User: The target is an antitoxin VbhA domain-containing protein from Clostridioides.

Target sequence: MEEYLIKNTTKEQRREFVNGALAIGSIDSREPELDVKKLMDEYVDGNKELEDVRIEIIKLYERKYNVKKEN

Starting nanobody, numbered sequentially like the target: QVQLQESGGGLEQAGDSLRLSCAASGLTSGFIIDGWFRQAPGKEREFVAYISSFFDRTYYTNSVKGRFTISRDNAKNTVYLQMNSLKPEDTAVYYCARGRITRGNPLSEESFYWGQGTQVTVSS

Computed backbone of the complex, before any changes:
């Protein structure tokens, strides 16, 4: 979405969004992983667009929590 | 404005299955969280499950893991809760909820849009 592009946001707005997105896991007491936080910082700092970071995080979660062979 | 309507509740026997639906209308842009909560008589509303569009992840409270599955049909703007191996302690009013993650605002339960609730009763 264009509203999240670095050119349309400030660093403060990007930080607040990331804080909200990472806080979702606290509903079930999960803490955000350090490597996920580092990836999101690339967006906050303006080095990578949000969608690119989101895709990297999704792939990271798929590698960590792939349960196909357990099911 | 987002409107949510649950359906699919009813009276079931222990061990049975039931599928709840939550039809959503209104704002769907941005990154959203859809969830199910439940409230038994005399108890506080508790988290059951939610699904995040941002991380493509699902989350469950411990008492329903392995028995309940949350899913989402984006084309129908509908969220489902498949409830298998029902137990009497699952008896509650089930609420669907939608939150939106936006820049500049922290997400909180107080900012969720809530459905009206659907009753699920499980007898032994």
């Amino acid at each position: 979405m264009e509203e999240y592009l670095i050119k349309n946001t400030t660093k403060e707005q990007r930080r607040e969004f990331v804080n909200g997105a990472l806080a979702i896991g606290s509903i079930d007491s999960r803490e955000p992983e350090l490597d996920v936080k580092k990836l999101m910082d690339e967006y906050v700092d303006g080095n990578k667009e949000l969608e690119d970071v989101r895709i990297e995080i999704i792939k990271l979660y798929e590698r960590k929590y792939n349960v196909k062979k357990e099911n | 404005q987002v409107q949510l309507q649950e359906s699919g509740g009813g009276l079931e026997q222990a061990g049975d299955s039931l599928r709840l639906s939550c039809a959503a209308s209104g704002l769907t842009s941005g990154f959203i969280i859809d969830g199910w909560f439940r409230q038994a008589p005399g108890k506080e509303r508790e988290f059951v499950a939610y699904i995040s569009s941002f991380f493509d992840r699902t989350y469950y409270t411990n008492s329903v893991k392995g028995r309940f599955t949350i899913s989402r049909d984006n084309a129908k703007n509908t969220v489902y809760l498949q409830m298998n191996s029902l137990k009497p302690e699952d008896t509650a009013v089930y609420y669907c909820a939608r939150g939106r993650i936006t820049r500049g605002n922290p997400l909180s339960e107080e900012s969720f849009y809530w459905g009206q609730g659907t009753q699920v009763t499980v007898s032994s």

Model: Every structure and every effect on binding described here comes from computation, not experiment.

User: The first trial is L107D. The binder's Leu107, in CDR3, rests against target Ile24. Is the predicted effect on affinity positive, negative, or null?

Model: Negative. The variant cannot be placed reliably on the target. A carboxylate is probably a poor neighbor for isoleucine, since it gives up water and gains no polar partner.

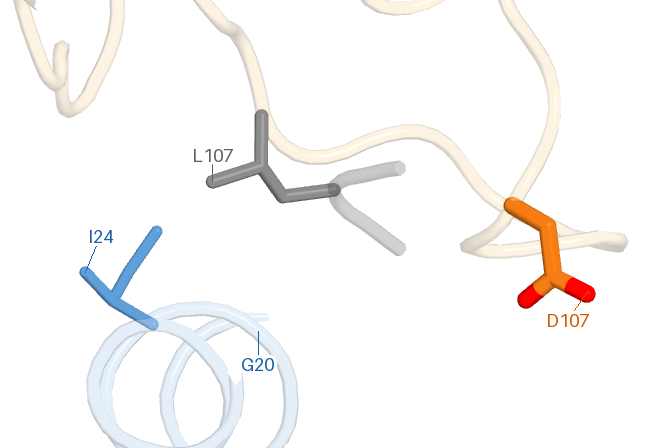
L107D near target Gly20 and Ile24, laid onto the earlier pose, with the old side chain gray, the new one orange and the target blue. Here and below, any dashes link polar atoms that lie close in one sampled model; the text follows the consensus of the predictions, so the two can differ.

User: Next is F31L+S53A. Phe31 in CDR1 sits among target Tyr4, Phe17, Leu50 and Arg54, while Ser53 in CDR2 grazes target Arg54. Could this weaken the interaction?

Model: Yes, it likely weakens it, and the binding mode becomes uncertain. Leucine may fill that largely hydrophobic site less well than a ring, though either edit could be responsible.

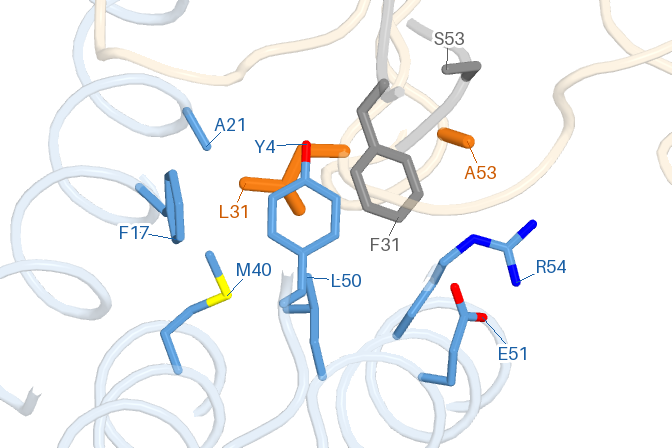
F31L+S53A with target Tyr4, Phe17, Leu50 and Arg54.

User: Does G30A+F31Y+F54W make a better binder? Besides Phe31, it changes Gly30, which brushes target Tyr4, and Phe54 in CDR2, which meets target Phe17, Ala21, Met40, Leu50 and Arg54.

Model: No, a worse one by prediction, with no dependable placement. Each edit adds bulk, so crowding is plausible.

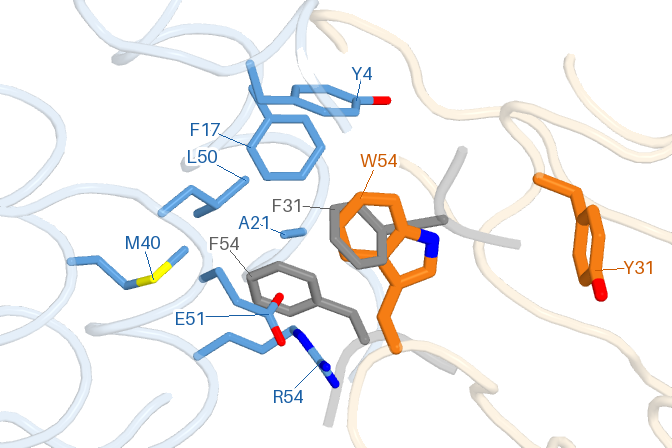
F31Y and F54W on the earlier pose, with target Tyr4, Phe17, Met40 and Leu50.

User: In S53A+F54I+I101M, the newly edited position is Ile101 in CDR3, which lies against target Phe17, Ala21 and Ile24. Is the effect positive, negative, or null?

Model: Negative in the prediction, and the complex is unresolved. The replacements are all nonpolar, which suggests that shape matters here as well as hydrophobicity.

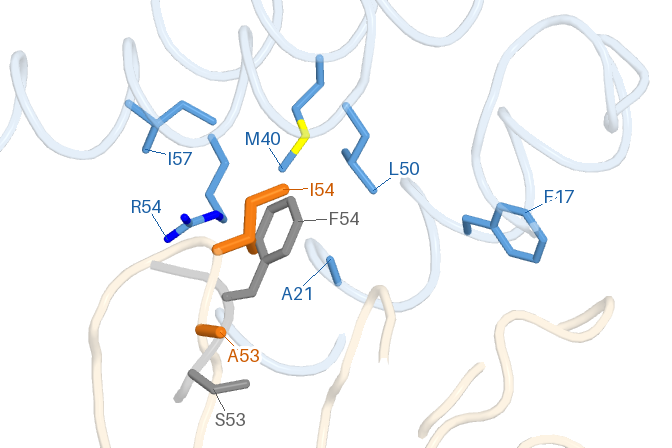
S53A and F54I with target Phe17, Met40, Leu50 and Arg54.

User: Could S52D+F55L+F112D weaken the interaction? Phe55 in CDR2 leans on target Ile57 and Tyr61. Ser52 in CDR2 and Phe112 in CDR3 make no lasting contact.

Model: Unlikely; it should strengthen it greatly, and this becomes the incumbent, the best design so far. Asp52 skims target Ile24, Leu55 keeps only target Ile57, and Asp112 stays clear. The backbones of binder Gly30 and Phe31 gain hydrogen bonds to target Glu3 and Tyr4. Binder Arg57 also no longer sits near target Arg30, which may relieve repulsion. No single edit can be credited.

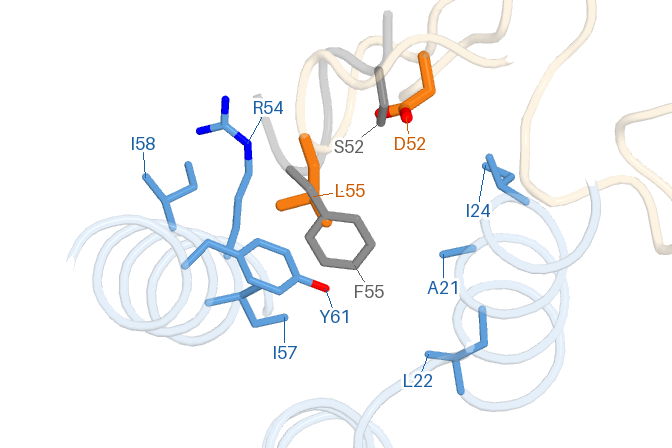
S52D and F55L with target Ile24, Ile57 and Tyr61.

User: Does Y50Q+G104N make a better binder? In the incumbent, Tyr50 in CDR2 contacts target Ile27, and Gly104 in CDR3 just reaches target Gly20.

Model: Yes, it is predicted to, and both edits carry forward. Gln50 lightly touches target Ile24, while Asn104 has no persistent contact. Binder Arg57 and Asn105 now meet target Ile24 as Pro106 leaves it, so the gain may come from the loops resettling.

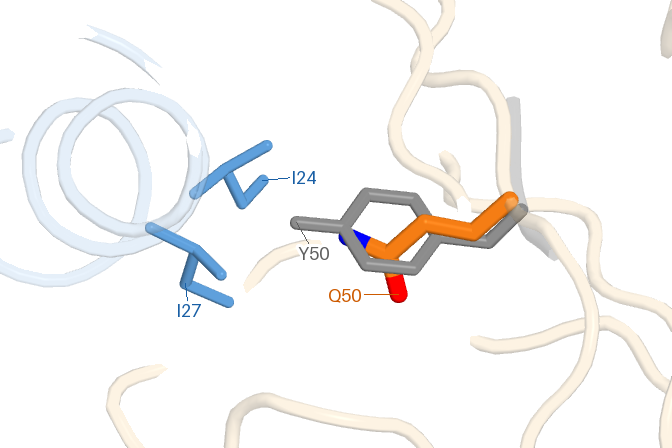
Y50Q with target Ile24 and Ile27.

User: Now S29P+Y59I. Ser29 in CDR1 grazes target Glu3, and Tyr59 in CDR2 covers target Ile27 and Asp28. Which way does predicted affinity move?

Model: Sharply down. Pro29 still grazes target Glu3, but Ile59 retains only target Ile27. Binder Thr102 gains target Phe17, and Ile101 loses target Gly20. Tyrosine's reach may be missed, or proline may constrain CDR1 unfavorably.

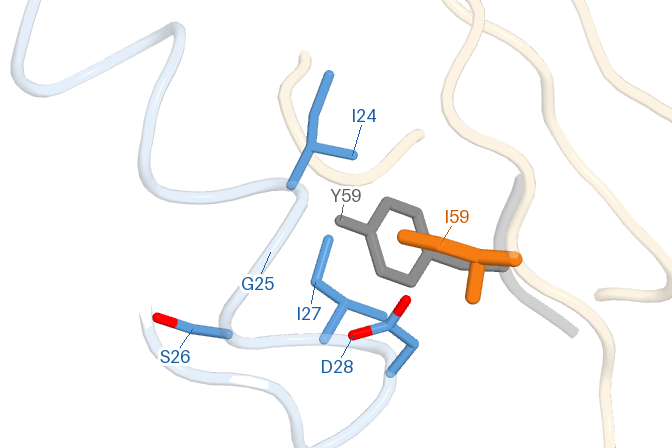
Y59I with target Ile24, Ile27 and Asp28.

User: Could D52N weaken the interaction? Asp52 currently sits against target Ile24.

Model: Yes, it likely weakens it a great deal. Asn52 keeps that contact and hydrogen-bonds to the backbone of target Ala21, but binder Arg57 loses its own bond there, and Ile101 loses target Ile24. Since the size hardly changes, aspartate's charge probably helps organize the surrounding binder residues.

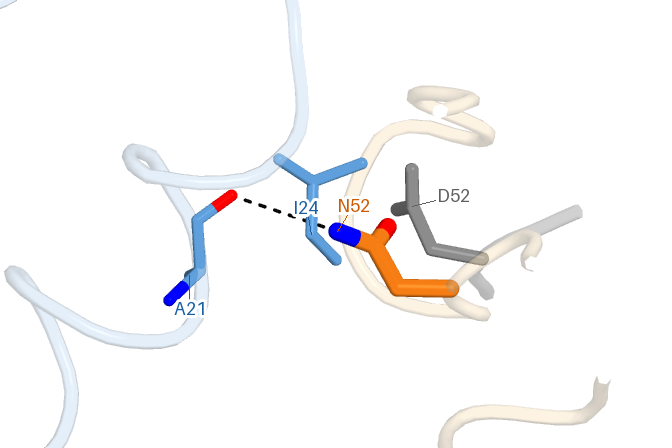
D52N with target Ala21 and Ile24.

User: Does G99K make a better binder? Gly99 in CDR3 has no regular contact with the target.

Model: No, a much worse one in the prediction, which finds no convincing arrangement. Contacts don't explain this; the loop may need glycine's small size or flexibility.

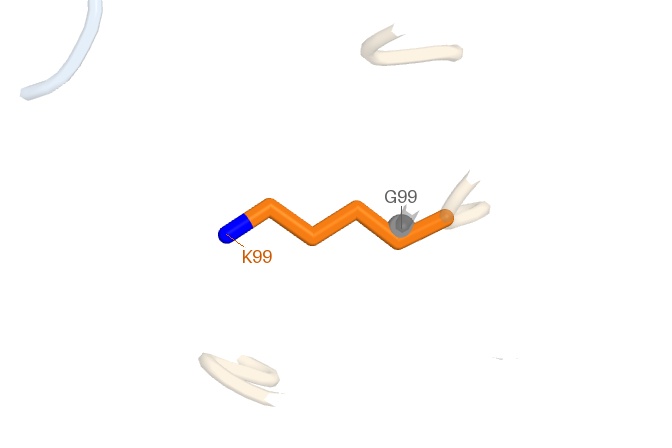
G99K, with no target residue close enough to be drawn.

User: R103K alters a CDR3 arginine that forms a salt bridge with target Glu16. Is the effect positive, negative, or null?

Model: Essentially null by prediction, so the incumbent stays. Lys103 still lies against target Glu16 without the salt bridge. That bridge may contribute little, or keeping the positive charge may be enough.

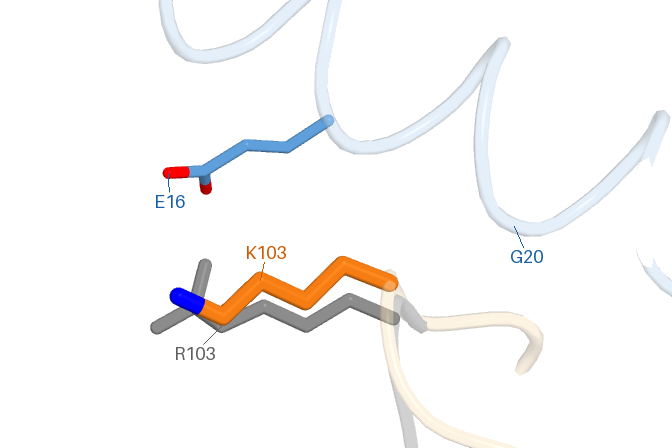
R103K with target Glu16 and Gly20.

User: Could G30L+F31W weaken the interaction? Gly30 brushes target Glu3 and Tyr4, and Phe31 nestles among target Met1, Tyr4, Phe17, Leu50 and Arg54.

Model: Yes, it likely weakens it severely, leaving the binding mode undetermined. Both side chains grow, and this corner may lack room for them.

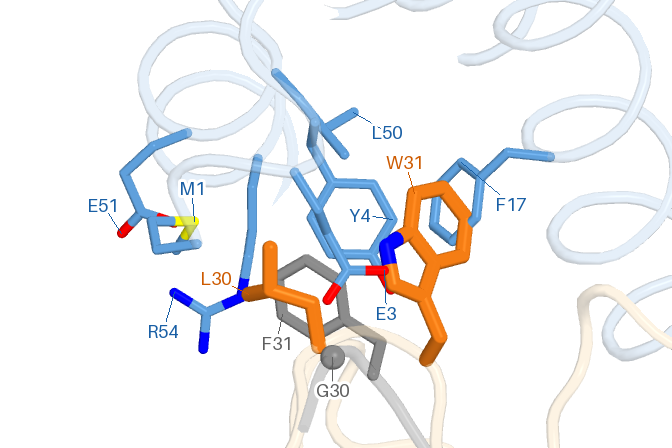
G30L+F31W on the earlier pose, with target Met1, Tyr4, Phe17 and Leu50.

User: Does R100N make a better binder? Arg100 in CDR3 forms a salt bridge with target Glu3.

Model: No, it is predicted to be far worse. The nanobody docks differently, with Asn100 hydrogen-bonded to the backbone of target Ala21. Arginine's long, charged side chain probably helps fix the orientation.

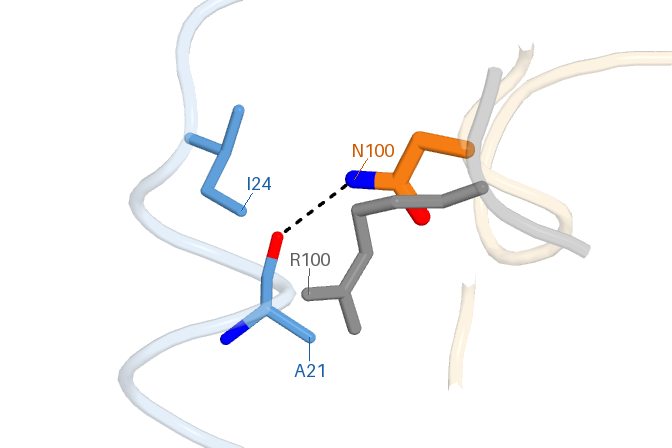
R100N with target Ala21 and Ile24, the old binder laid onto the new pose.

User: Take S53F+T102E. Ser53 only skims target Arg54, and Thr102 in CDR3 only skims target Gly20. Is the expected effect positive, negative, or null?

Model: Strongly negative, with no trustworthy model of the complex. Light contact need not mean spare room: a new ring, or a charge beside the hydrophobic patch, could disturb the fit.

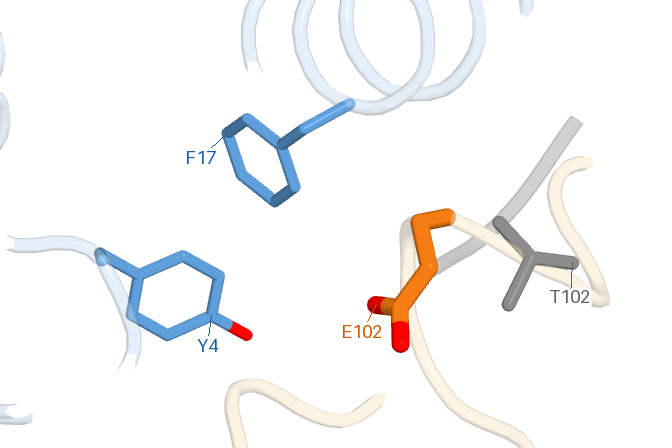
T102E on the earlier pose, with target Tyr4 and Phe17.

User: Could I33V+D52E weaken the interaction? Ile33 in CDR1 and Asp52 both contact target Ile24.

Model: Yes, a large loss is predicted. The binder shifts, Val33 falls out of contact, and Glu52 forms a salt bridge with target Arg54. Binder Phe54 loses its backbone hydrogen bond to that arginine, while Arg57 and Asn105 leave target Ile24. The new bridge apparently cannot repay the disrupted packing.

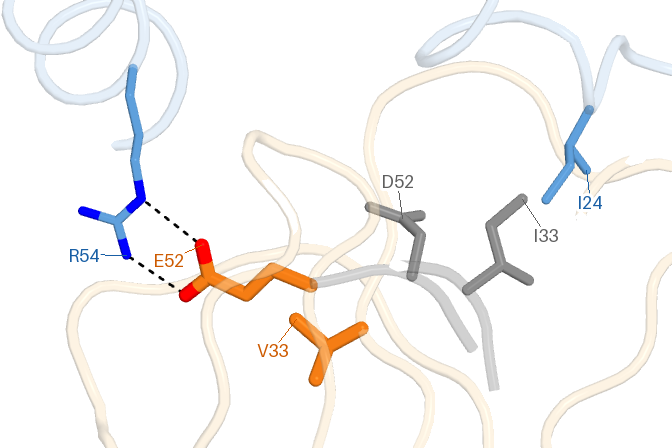
I33V+D52E with target Ile24 and Arg54.

User: Does G30R+Y59R+I101T make a better binder? Gly30 borders target Glu3 and Tyr4, Tyr59 covers target Ile27 and Asp28, and Ile101 meets target Phe17, Gly20, Ala21 and Ile24.

Model: No, the prediction is much worse and gives no settled placement. Although arginines might pair with the nearby acids, the edits also replace a ring and an isoleucine, probably sacrificing hydrophobic contact.

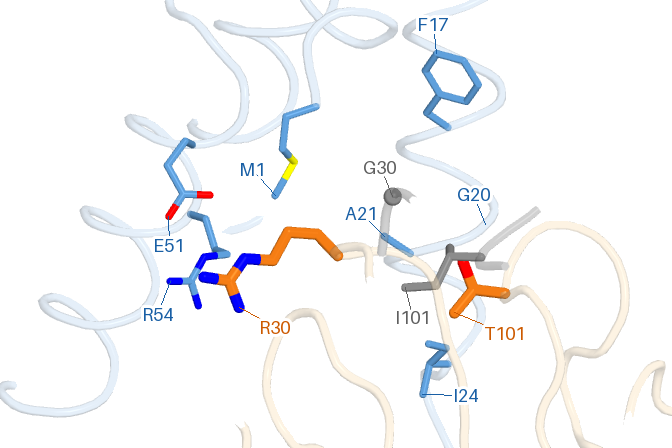
G30R and I101T with target Met1, Phe17, Ala21 and Ile24.

User: D52E+F54L+R100K changes the aspartate beside target Ile24, the ring against target Phe17, Met40 and Leu50, and the arginine paired with target Glu3. What is the effect on affinity?

Model: Strongly negative, as modelled, and the docking is unreliable. Each edit preserves charge or hydrophobicity but changes geometry, which may be the problem. Their shares cannot be separated.

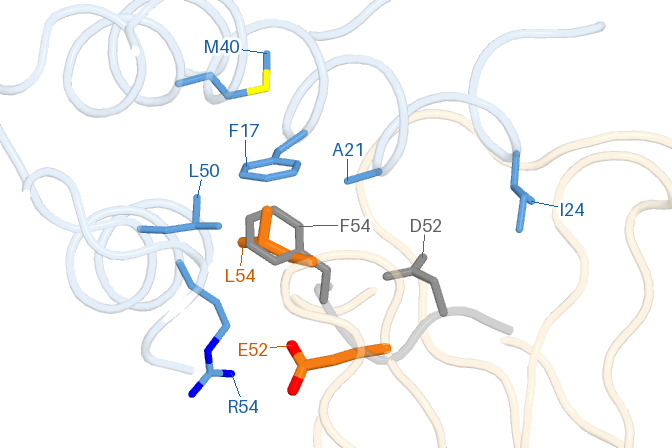
D52E and F54L with target Phe17, Ile24, Met40 and Leu50.

User: Could L55F weaken the interaction? It restores the starting residue where Leu55 touches target Ile57.

Model: Unlikely; it should strengthen it, and this becomes the incumbent. Phe55 spans target Ala21, Ile24, Ile57 and Tyr61, probably filling the space between helices better. Binder Phe47 and Gln50 gain target Ile27, and Asp56 forms a salt bridge with target Arg54, although Phe54 and Arg57 give up some contacts. The earlier gain from S52D+F55L+F112D therefore probably came despite the leucine.

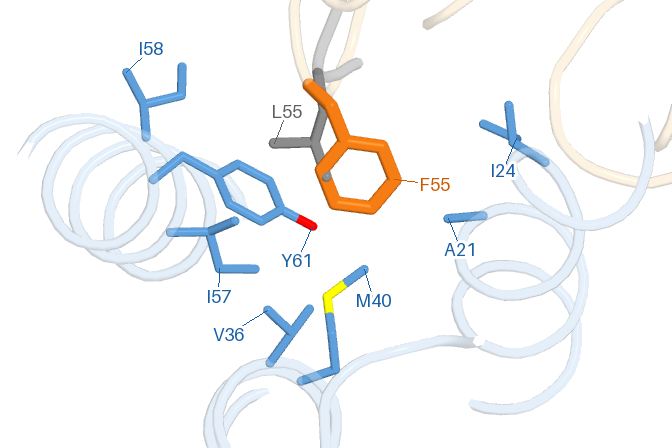
L55F with target Ala21, Ile24, Ile57 and Tyr61.

User: Does F54V make a better binder? Phe54 sits among target Phe17, Met40, Leu50 and Arg54, and its backbone hydrogen-bonds to that arginine.

Model: No, a far worse one by prediction, without a credible placement. Valine probably leaves this pocket underfilled. Variants carrying tryptophan, isoleucine or leucine here also lost, consistent with a site that suits phenylalanine's shape.

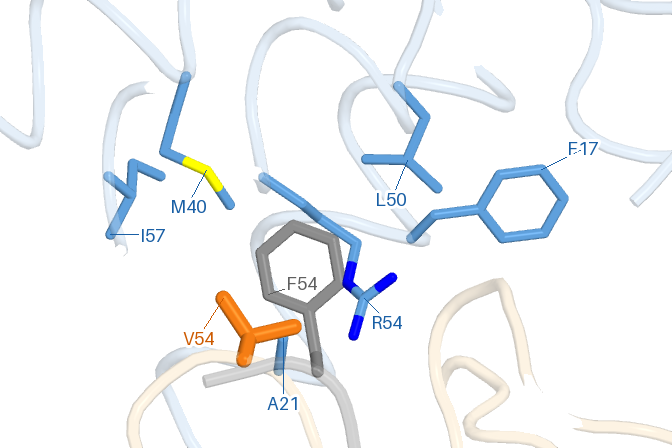
F54V with target Phe17, Met40, Leu50 and Arg54.

User: Now D52E alone, where Asp52 lies against target Ile24. Is the effect positive, negative, or null?

Model: Strongly negative in the prediction, and the binding mode is unclear. Glutamate keeps the charge but adds length, while asparagine kept the size but lost the charge. The position seems to need a short acid.

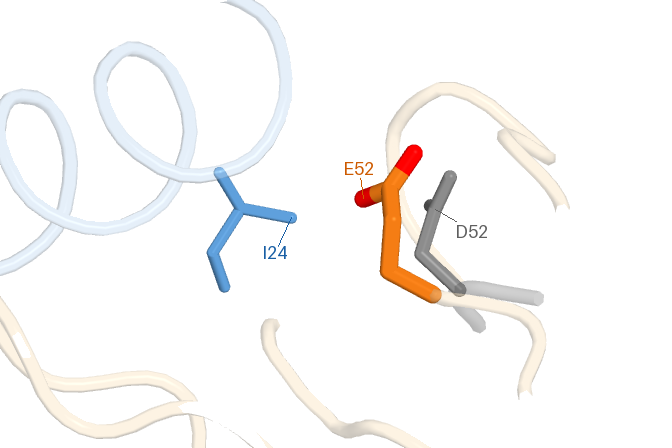
D52E with target Ile24.

User: Which design is best overall?

Model: The incumbent carrying Y50Q+S52D+G104N+F112D, with Phe55 restored. It has a confidently modelled interface and is predicted to bind far better than the start.

Final sequence: QVQLQESGGGLEQAGDSLRLSCAASGLTSGFIIDGWFRQAPGKEREFVAQIDSFFDRTYYTNSVKGRFTISRDNAKNTVYLQMNSLKPEDTAVYYCARGRITRNNPLSEESDYWGQGTQVTVSS

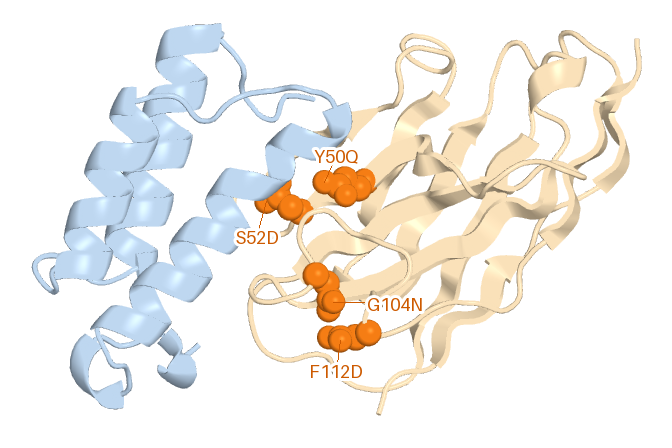
The final complex, with the target pale blue, the binder pale orange and side chains that differ from the start as orange spheres.

User: What does this target want from a binder?

Model: The predictions favor close hydrophobic packing on its helices. Binder Phe31 and Phe54 share the patch around target Phe17, Leu50 and Arg54, while Phe55 reaches target Ile57 and Tyr61. Binder Ile33 and Ile101 meet target Ile24, and Tyr59 covers the stretch from there to target Arg30. Support for phenylalanine is direct at 54 and 55; the preferences at 31, 33, 59 and 101 rest on combined edits.

Among the binder's other positions, the predictions favor aspartate at 52, glycine at 99 and arginine at 100, facing target Glu3, while 103 accepts lysine or arginine. Gln50, Asn104 and Asp112 arrived in winning combinations, so their individual value is unknown.

They disfavor shrinking the rings at 54 and 55, putting an acid at 107, and probably adding bulk at 30 and 31. They also warn against gaining a polar bond at the cost of packing around target Ile24.